A nanobody against a bacterial universal stress protein

The nanobody covers a patch of this bacterial universal stress protein where a helix, rich in charged side chains, lies beside a beta strand and the loop joining them.

Target sequence: MVCYQDTDVAKATLKLSQKYAKEWHVAIDVVSTFKREEPLAIPEVKRMEDEFHVQIKEQFINSDIPYHAHLLVDIYSSGEQLVKFSEGKDYEFIFIGISKRSKVGKLLFGSTAQYIILNAPFPVITVNGLGR

Starting nanobody: QVQLVESGGGLVQAGGSLRLSCAASRSVFNIVDMGWYRQAPGKQRELVADISSSGRIKYADSVKGRFTIARDNAKNTAYLQMNSLKPEDTAVYYCNAVIRRNGGEQLWGQGTQVTVSS

Predicted structure:
């Protein structure tokens, strides 16, 4: 499973995950989230999903790795949605991109990354902006 | 299984025209996007043209003004009209679709050869 955030880190994460998926002969679930504060109309959610599906397809044009793209739309936080989605699945790994958020004297990860690292039911691989 | 079936490729002289067709099987799917990618020998696949279900169109810069994409949503079919063909357009042309089945995924056609002689 790849937790996809719309950043260069997410693209590097997806590229690295394809290398592992080839080695392990597995498919990739690419999962992103949208936290809604209020109900959304069904056509609007479908449009958001369609845009996400097209965005992910572009990352697999020159790949033979099987994938499925999922946009989760719910009232819960991104970390909660991603961990809940992973429950009852049979993943080898969960990949997540991390961006270094340096403030004076501190290195911070996003709250989504922290939640997944602490709560995910599978091994978590973190990928920085250098694809490592 | 859903399949994409391409037709309309072949050999043509420079300045000529070809029309490619791509049909999805009669399976019940929501098709998000349909489009064409091409791959020349020793190169990666590149976008040629893409059209969404809402009619949004994207062309590669190299084909703008020469190629036209159209879609018949009722028939799950895309068409690529290729005019003013150049030797540089020689490639295998692949139909691509983004579908909803178990989440979003993509389908590829088997490819059709387009050869433009000088």
């Amino acid at each position: 499973m790849v937790c996809y955030q719309d950043t260069d880190v997410a693209k590097a994460t997806l590229k690295l995950s394809q290398k592992y998926a080839k080695e392990w002969h597995v498919a990739i679930d690419v999962v992103s989230t949208f936290k809604r504060e209020e109900p959304l109309a069904i056509p609007e959610v479908k449009r958001m999903e369609d845009e996400f599906h097209v965005q992910i397809k572009e990352q697999f044009i020159n790949s033979d790795i099987p994938y499925h793209a999922h946009l989760l739309v719910d009232i819960y936080s991104s970390g909660e949605q991603l961990v809940k989605f992973s429950e009852g699945k049979d993943y080898e790994f969960i990949f997540i991109g991390i961006s270094k958020r340096s403030k004076v004297g501190k290195l911070l990860f996003g709250s989504t990354a922290q939640y997944i690292i602490l709560n995910a039911p599978f091994p978590v691989i973190t990928v920085n902006g250098l694809g490592r | 299984q859903v399949q994409l079936v391409e037709s309309g490729g072949g050999l043509v002289q420079a300045g000529g025209s070809l029309r490619l067709s791509c049909a999805a099987s009669r399976s019940v799917f929501n098709i998000v996007d349909m489009g064409w990618y091409r791959q020349a020998p020793g190169k990666q696949r590149e976008l040629v043209a893409d059209i969404s279900s809402s009619g949004r169109i994207k062309y590669a810069d190299s084909v703008k003004g020469r190629f036209t994409i159209a879609r018949d949503n009722a028939k799950n079919t895309a068409y690529l009209q290729m005019n003013s063909l150049k030797p540089e357009d020689t490639a295998v042309y692949y139909c691509n679709a983004v579908i909803r089945r178990n989440g979003g995924e993509q389908l590829w056609g088997q490819g059709t050869q387009v050869t433009v002689s000088s």

Numbering is sequential along each chain rather than by an antibody scheme. The target's helix presents Glu49, Asp50, His53 and Lys57, and its strand includes Tyr67 through Leu71. The binder reaches both with CDR3, while its framework meets the target's loop at Ile61 and Asn62. All structures and binding outcomes here are computed, not measured. Each mutant is compared with its parent, the best design up to that point.

1. For the G104L mutant, predicted affinity declines sharply. In the parent, CDR3 residue Gly104 hydrogen-bonds through its backbone to the target's His53 and the backbone of Ala69. The leucine mutant has no reliable modeled complex, so the cause is unclear.

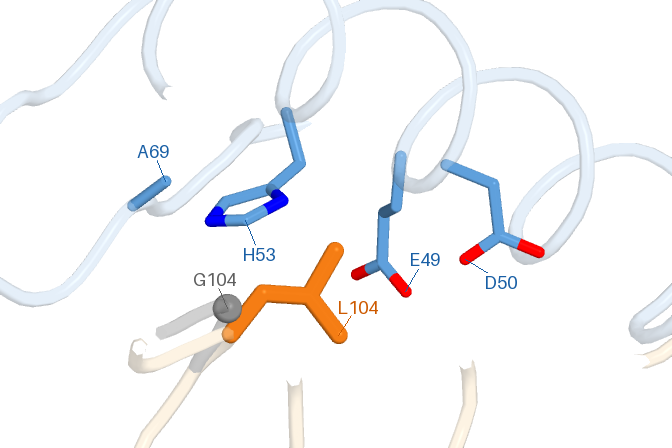
G104L near target Glu49, Asp50, His53 and Ala69, with the old side chain gray, the new one orange and target residues blue. Each close-up shows one of several predicted models, with close polar atoms joined by dashes; the description keeps to bonds found in a majority of the models.

2. With R100K and N102Y in CDR3, the binder likely ranks far below the parent. Arg100 forms salt bridges with the target's Glu49 and Asp50, hydrogen-bonds to its Lys46 backbone and rests against His53. Asn102 makes a backbone hydrogen bond to target His68. The mutant cannot be placed with confidence, and neither mutation can be singled out.

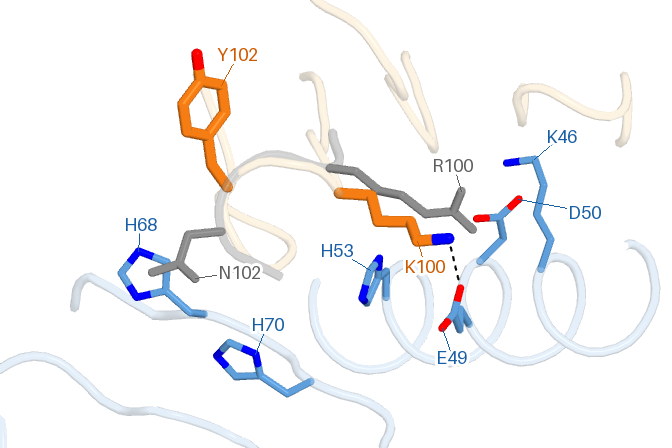
R100K and N102Y with target Glu49, Asp50, His53 and His68.

3. D50S with R100H appears to impair binding severely in the prediction. The binder's own Asp50, in CDR2, forms a salt bridge with target Lys57. No dependable pose emerges, but serine and a mostly neutral histidine would plausibly give up the charge pairing at both positions.

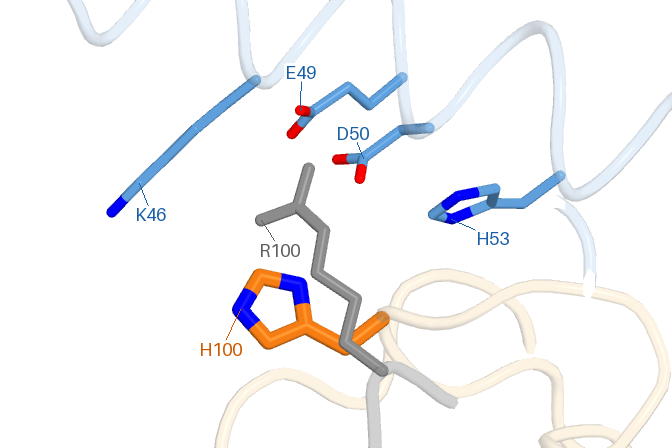
R100H laid onto the parent's pose, near target Lys46, Glu49, Asp50 and His53.

4. Adding G103N and Q106G to CDR3 is expected to make binding much weaker. Gly103 only grazes the target, whereas Gln106 lies against its Lys57 and Tyr67 and hydrogen-bonds to the Phe60 backbone. Losing that side chain could matter, as could losing flexibility at 103, but the modeled complex is too uncertain to say.

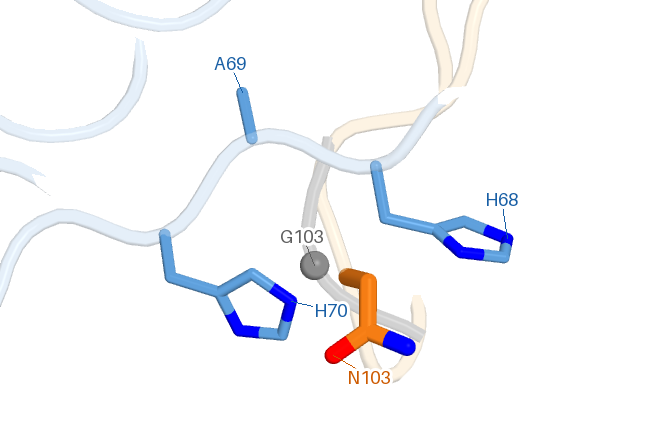
G103N beside target His68, Ala69 and His70.

5. In the presence of R100D and G104S, predicted binding appears essentially unaffected. Asp100 gives up the salt bridges and sits near the like charge of target Glu49. However, both new side chains touch and hydrogen-bond to target His53, and Ser104 keeps the backbone bond to Ala69. Gains and losses may cancel, and the parent stays.

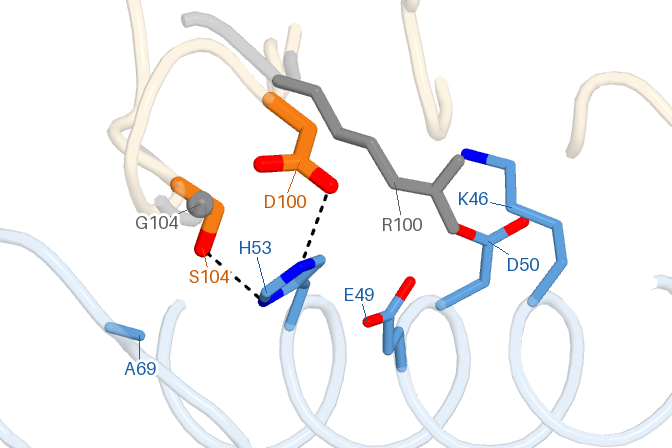
R100D and G104S with target Glu49, Asp50, His53 and Ala69.

6. For the D33V and R100Y mutant, computed affinity falls steeply. Asp33, in CDR1, touches target Val54 in the parent. Valine might seem a natural partner there, while tyrosine cannot keep arginine's salt bridges. With no trustworthy pose, their effects cannot be separated.

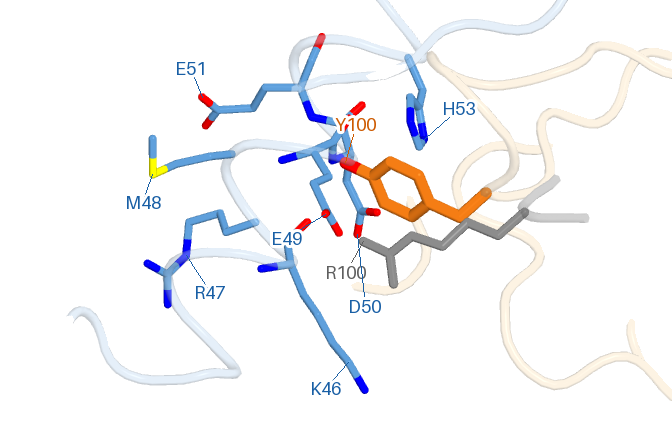
R100Y laid onto the parent's pose, near target Lys46, Glu49, Asp50 and His53.

7. With D33P alone, the binder is predicted to rank far below the parent, and its placement is uncertain. Asp33's modest contact with target Val54 hardly explains this. Proline may distort the CDR1 backbone, or the aspartate's charge may matter.

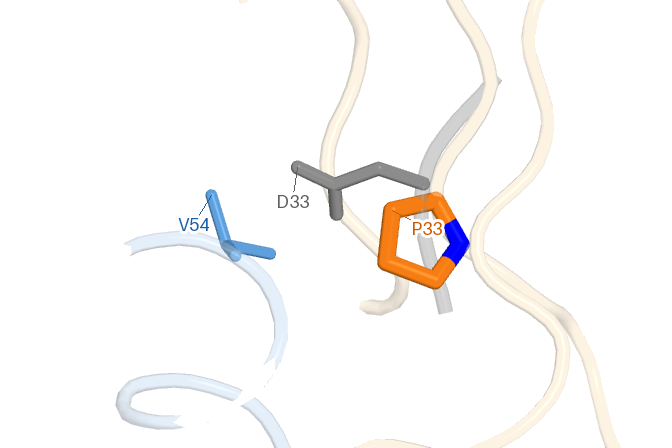
D33P laid onto the parent's pose, beside target Val54.

8. R100K with G104W appears to improve modeled binding. Trp104 keeps the backbone bond to target Ala69 and spreads across Glu49, Phe52, His53, Ala69, His70 and Leu71, its broad ring bridging helix and strand. Lys100 retains only the salt bridge to Glu49, and a few contacts elsewhere lapse. The new packing plausibly outweighs these losses, though the gain belongs to the pair. This mutant becomes the parent.

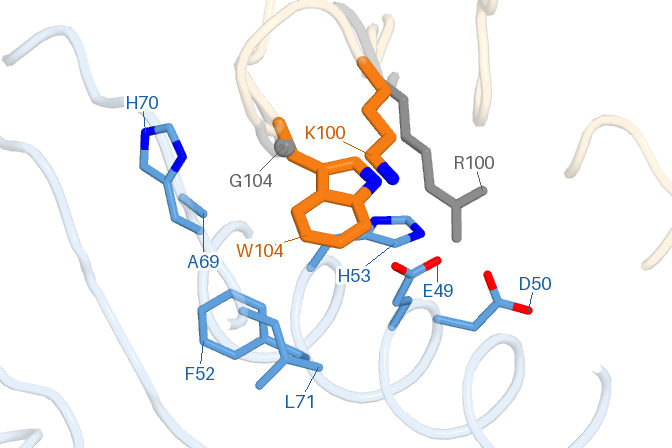
G104W and R100K with target Glu49, Phe52, His53, Ala69, His70 and Leu71.

9. Introducing D50T is expected to make binding much weaker. Threonine cannot reproduce the salt bridge from binder Asp50 to target Lys57, and no convincing complex is found. Since this mutation stands alone, it suggests that the charge pair is an anchor.

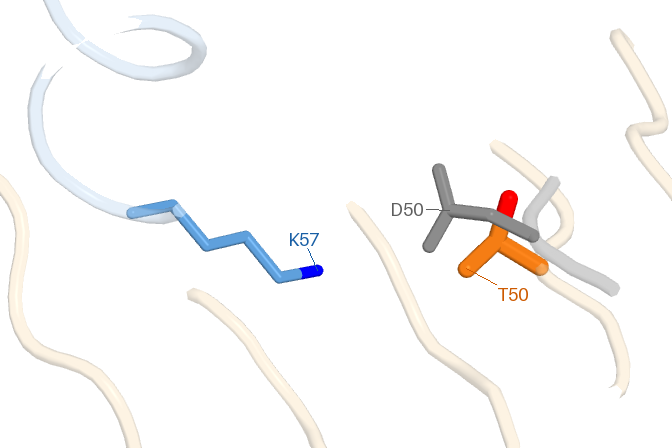
D50T near target Lys57.

10. In the presence of W104A, predicted binding appears diminished. Ala104 still bonds to the target's Ala69 backbone, but packs only against His53. New contacts elsewhere, including a salt bridge from binder Asp33 to target Lys57, do not make up the difference. This isolates a contribution from the tryptophan side chain.

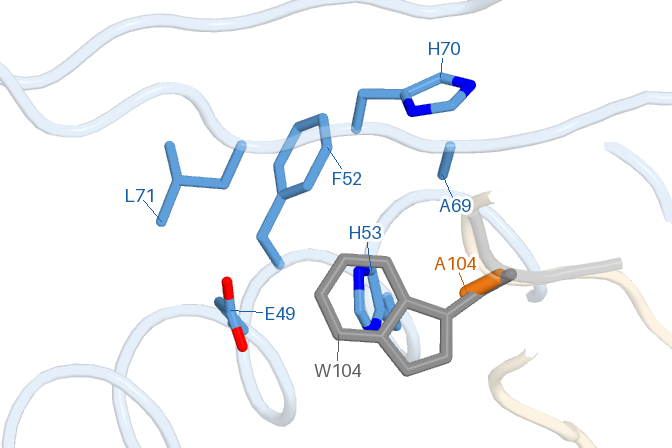
W104A with target Glu49, Phe52, His53, Ala69, His70 and Leu71.

11. For the D33W and G103L mutant, predicted affinity drops markedly. In the parent, Asp33 just brushes target His53 and Val54, and Gly103 brushes Ala69 and His70. Bulky replacements might crowd the interface or reshape the loops, but the model settles on no pose that could show this.

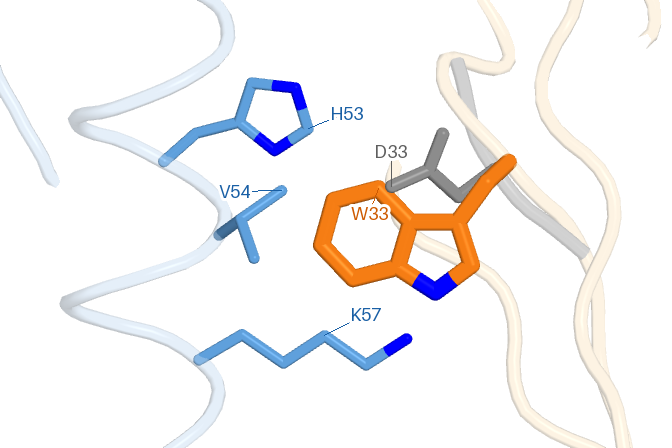
D33W laid onto the parent's pose, near target His53, Val54 and Lys57.

12. With W104Q, the binder likely ranks far below the parent in predicted binding, and the complex is poorly defined. A flexible, polar glutamine is presumably a poor substitute for a flat ring against target Phe52, His53 and Leu71.

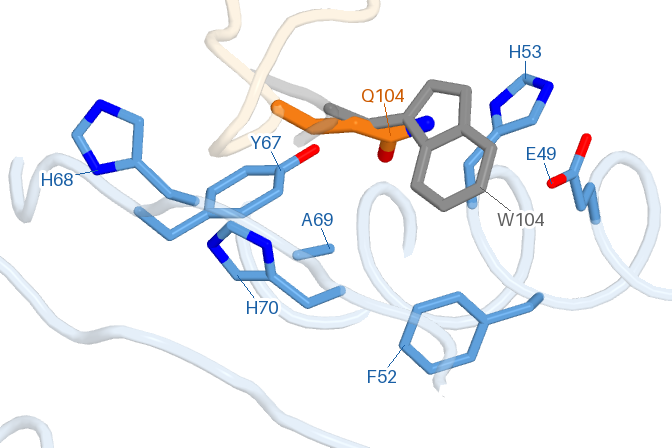
W104Q laid onto the parent's pose, near target Glu49, Phe52, His53 and His70.

13. Q106M appears to strengthen computed binding. Met106 gives up glutamine's hydrogen bond to the target's Phe60 backbone, keeps the contact with Tyr67, and adds packing against Phe60 and Lys57. Two aromatic rings and a lysine's hydrocarbon stem probably suit a flexible nonpolar side chain better than an amide. The mutation is carried forward.

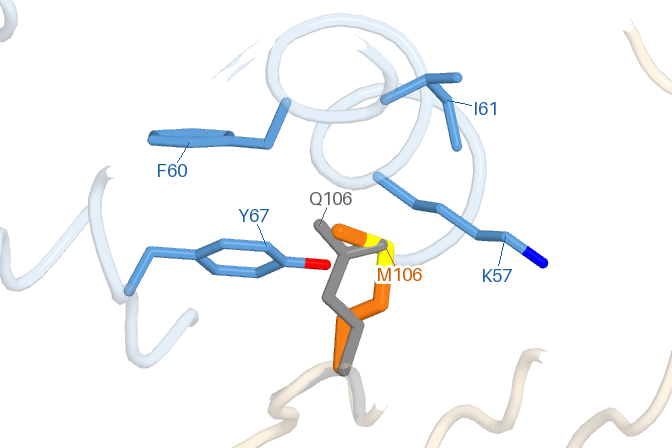
Q106M among target Lys57, Phe60, Ile61 and Tyr67.

14. Adding N102Y and E105S should make binding tighter, by prediction. Asn102 has only slight contact with target His70, whereas Tyr102 hydrogen-bonds to Asp29, makes a backbone bond to His68, and lies against both, along with His70 and Lys89. Ser105 largely gives up glutamate's contact with His68. The contacts point to tyrosine, though neither mutation is tested alone. Both enter the parent. N102Y and R100K, so unfavorable together in mutant 2, now coexist, which suggests that context matters.

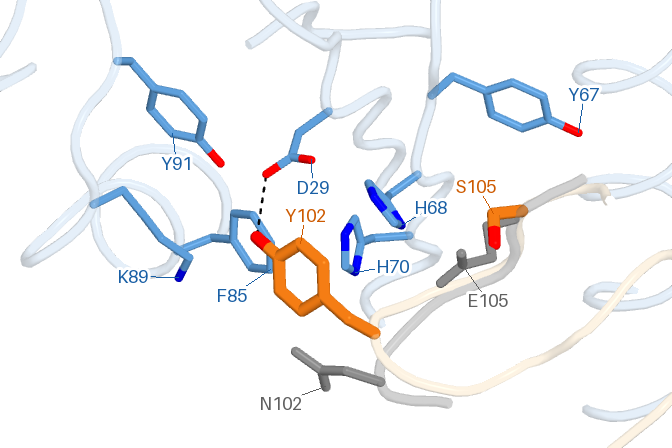
N102Y and E105S with target Asp29, His68, His70 and Lys89.

15. In the presence of D33N and W104N, modeled binding appears greatly diminished. The pose shifts: Asn104 leaves tryptophan's site for target Pro66 and His68, and binder Tyr102 loses its hold on Asp29. Asn33 touches target Val54 and Lys100 gains contacts, without rescuing the design. Losing the ring is a likely cause, though D33N may contribute.

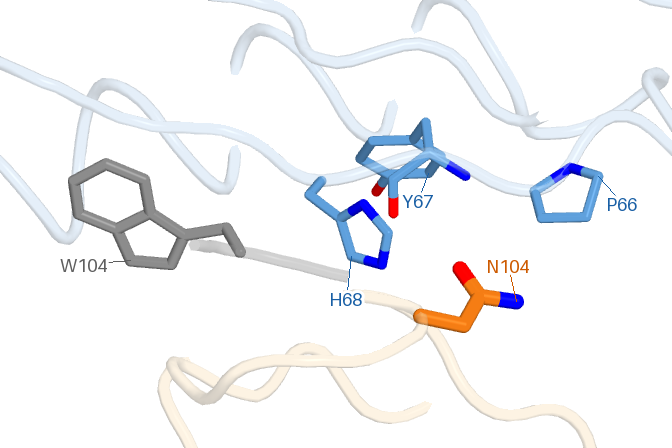
W104N near target Pro66, Tyr67 and His68, with the parent laid onto the new pose.

16. For the V32Y mutant, predicted affinity holds steady. This CDR1 position leans on target His53 with either side chain, while binder Trp104 loses its contact with His70. The larger residue finds no new partner, and the parent keeps valine.

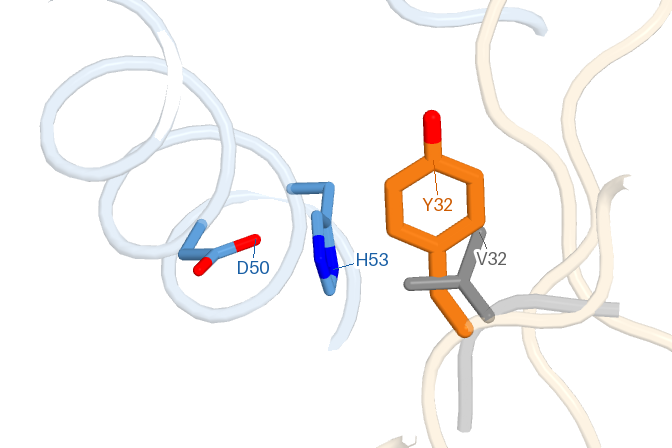
V32Y beside target Asp50 and His53.

17. With Y102M and S105G, the binder is expected to rank below the parent. Met102 makes a backbone hydrogen bond to target His70 but loses tyrosine's packing and its bonds to Asp29 and His68. Binder Asp33 gains a bond to target His53. Position 105 scarcely meets the target either way, so the missing tyrosine is the likelier explanation.

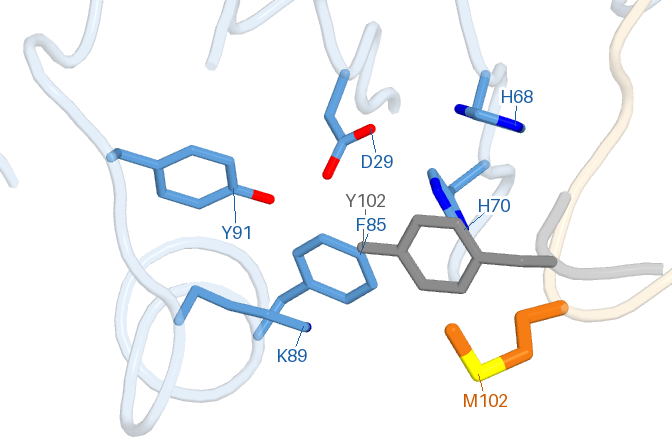
Y102M near target Asp29, His68, His70 and Lys89.

The best design overall is mutant 14, carrying R100K, N102Y, G104W, E105S and Q106M. It is predicted to bind far better than the starting nanobody, with a confidently modeled interface.

Final nanobody: QVQLVESGGGLVQAGGSLRLSCAASRSVFNIVDMGWYRQAPGKQRELVADISSSGRIKYADSVKGRFTIARDNAKNTAYLQMNSLKPEDTAVYYCNAVIKRYGWSMLWGQGTQVTVSS

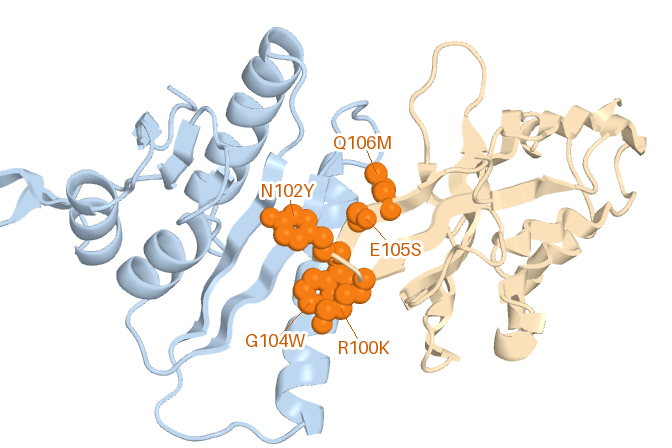
The whole final complex, with the target pale blue, the binder pale orange and side chains that differ from the start as orange spheres.

Against this target, the predictions favor a CDR3 that lays large side chains across the helix and strand. Position 104 does best with tryptophan, covering target Phe52, His53 and Leu71 while its backbone pairs with Ala69. Position 106 favors methionine against target Phe60 and Tyr67. Position 102, alongside Ser105, favors tyrosine, which can both pack and hydrogen-bond to target Asp29.

Around this core, the models favor keeping binder Asp50 opposite target Lys57. Lys100 pairs with target Glu49, although mutant 5 suggests that a positive charge there is not essential. Binder Tyr37, Gln44, Arg45 and Trp108 hold the target's Ile61 and Asn62 and remain untested.

The predictions disfavor removing the binder's charge at 50, putting proline at 33, or placing leucine, alanine or an amide at 104. Other replacements of Asp33, and those of Gly103, also fare badly, but only in double mutants, so the case for avoiding them is less certain.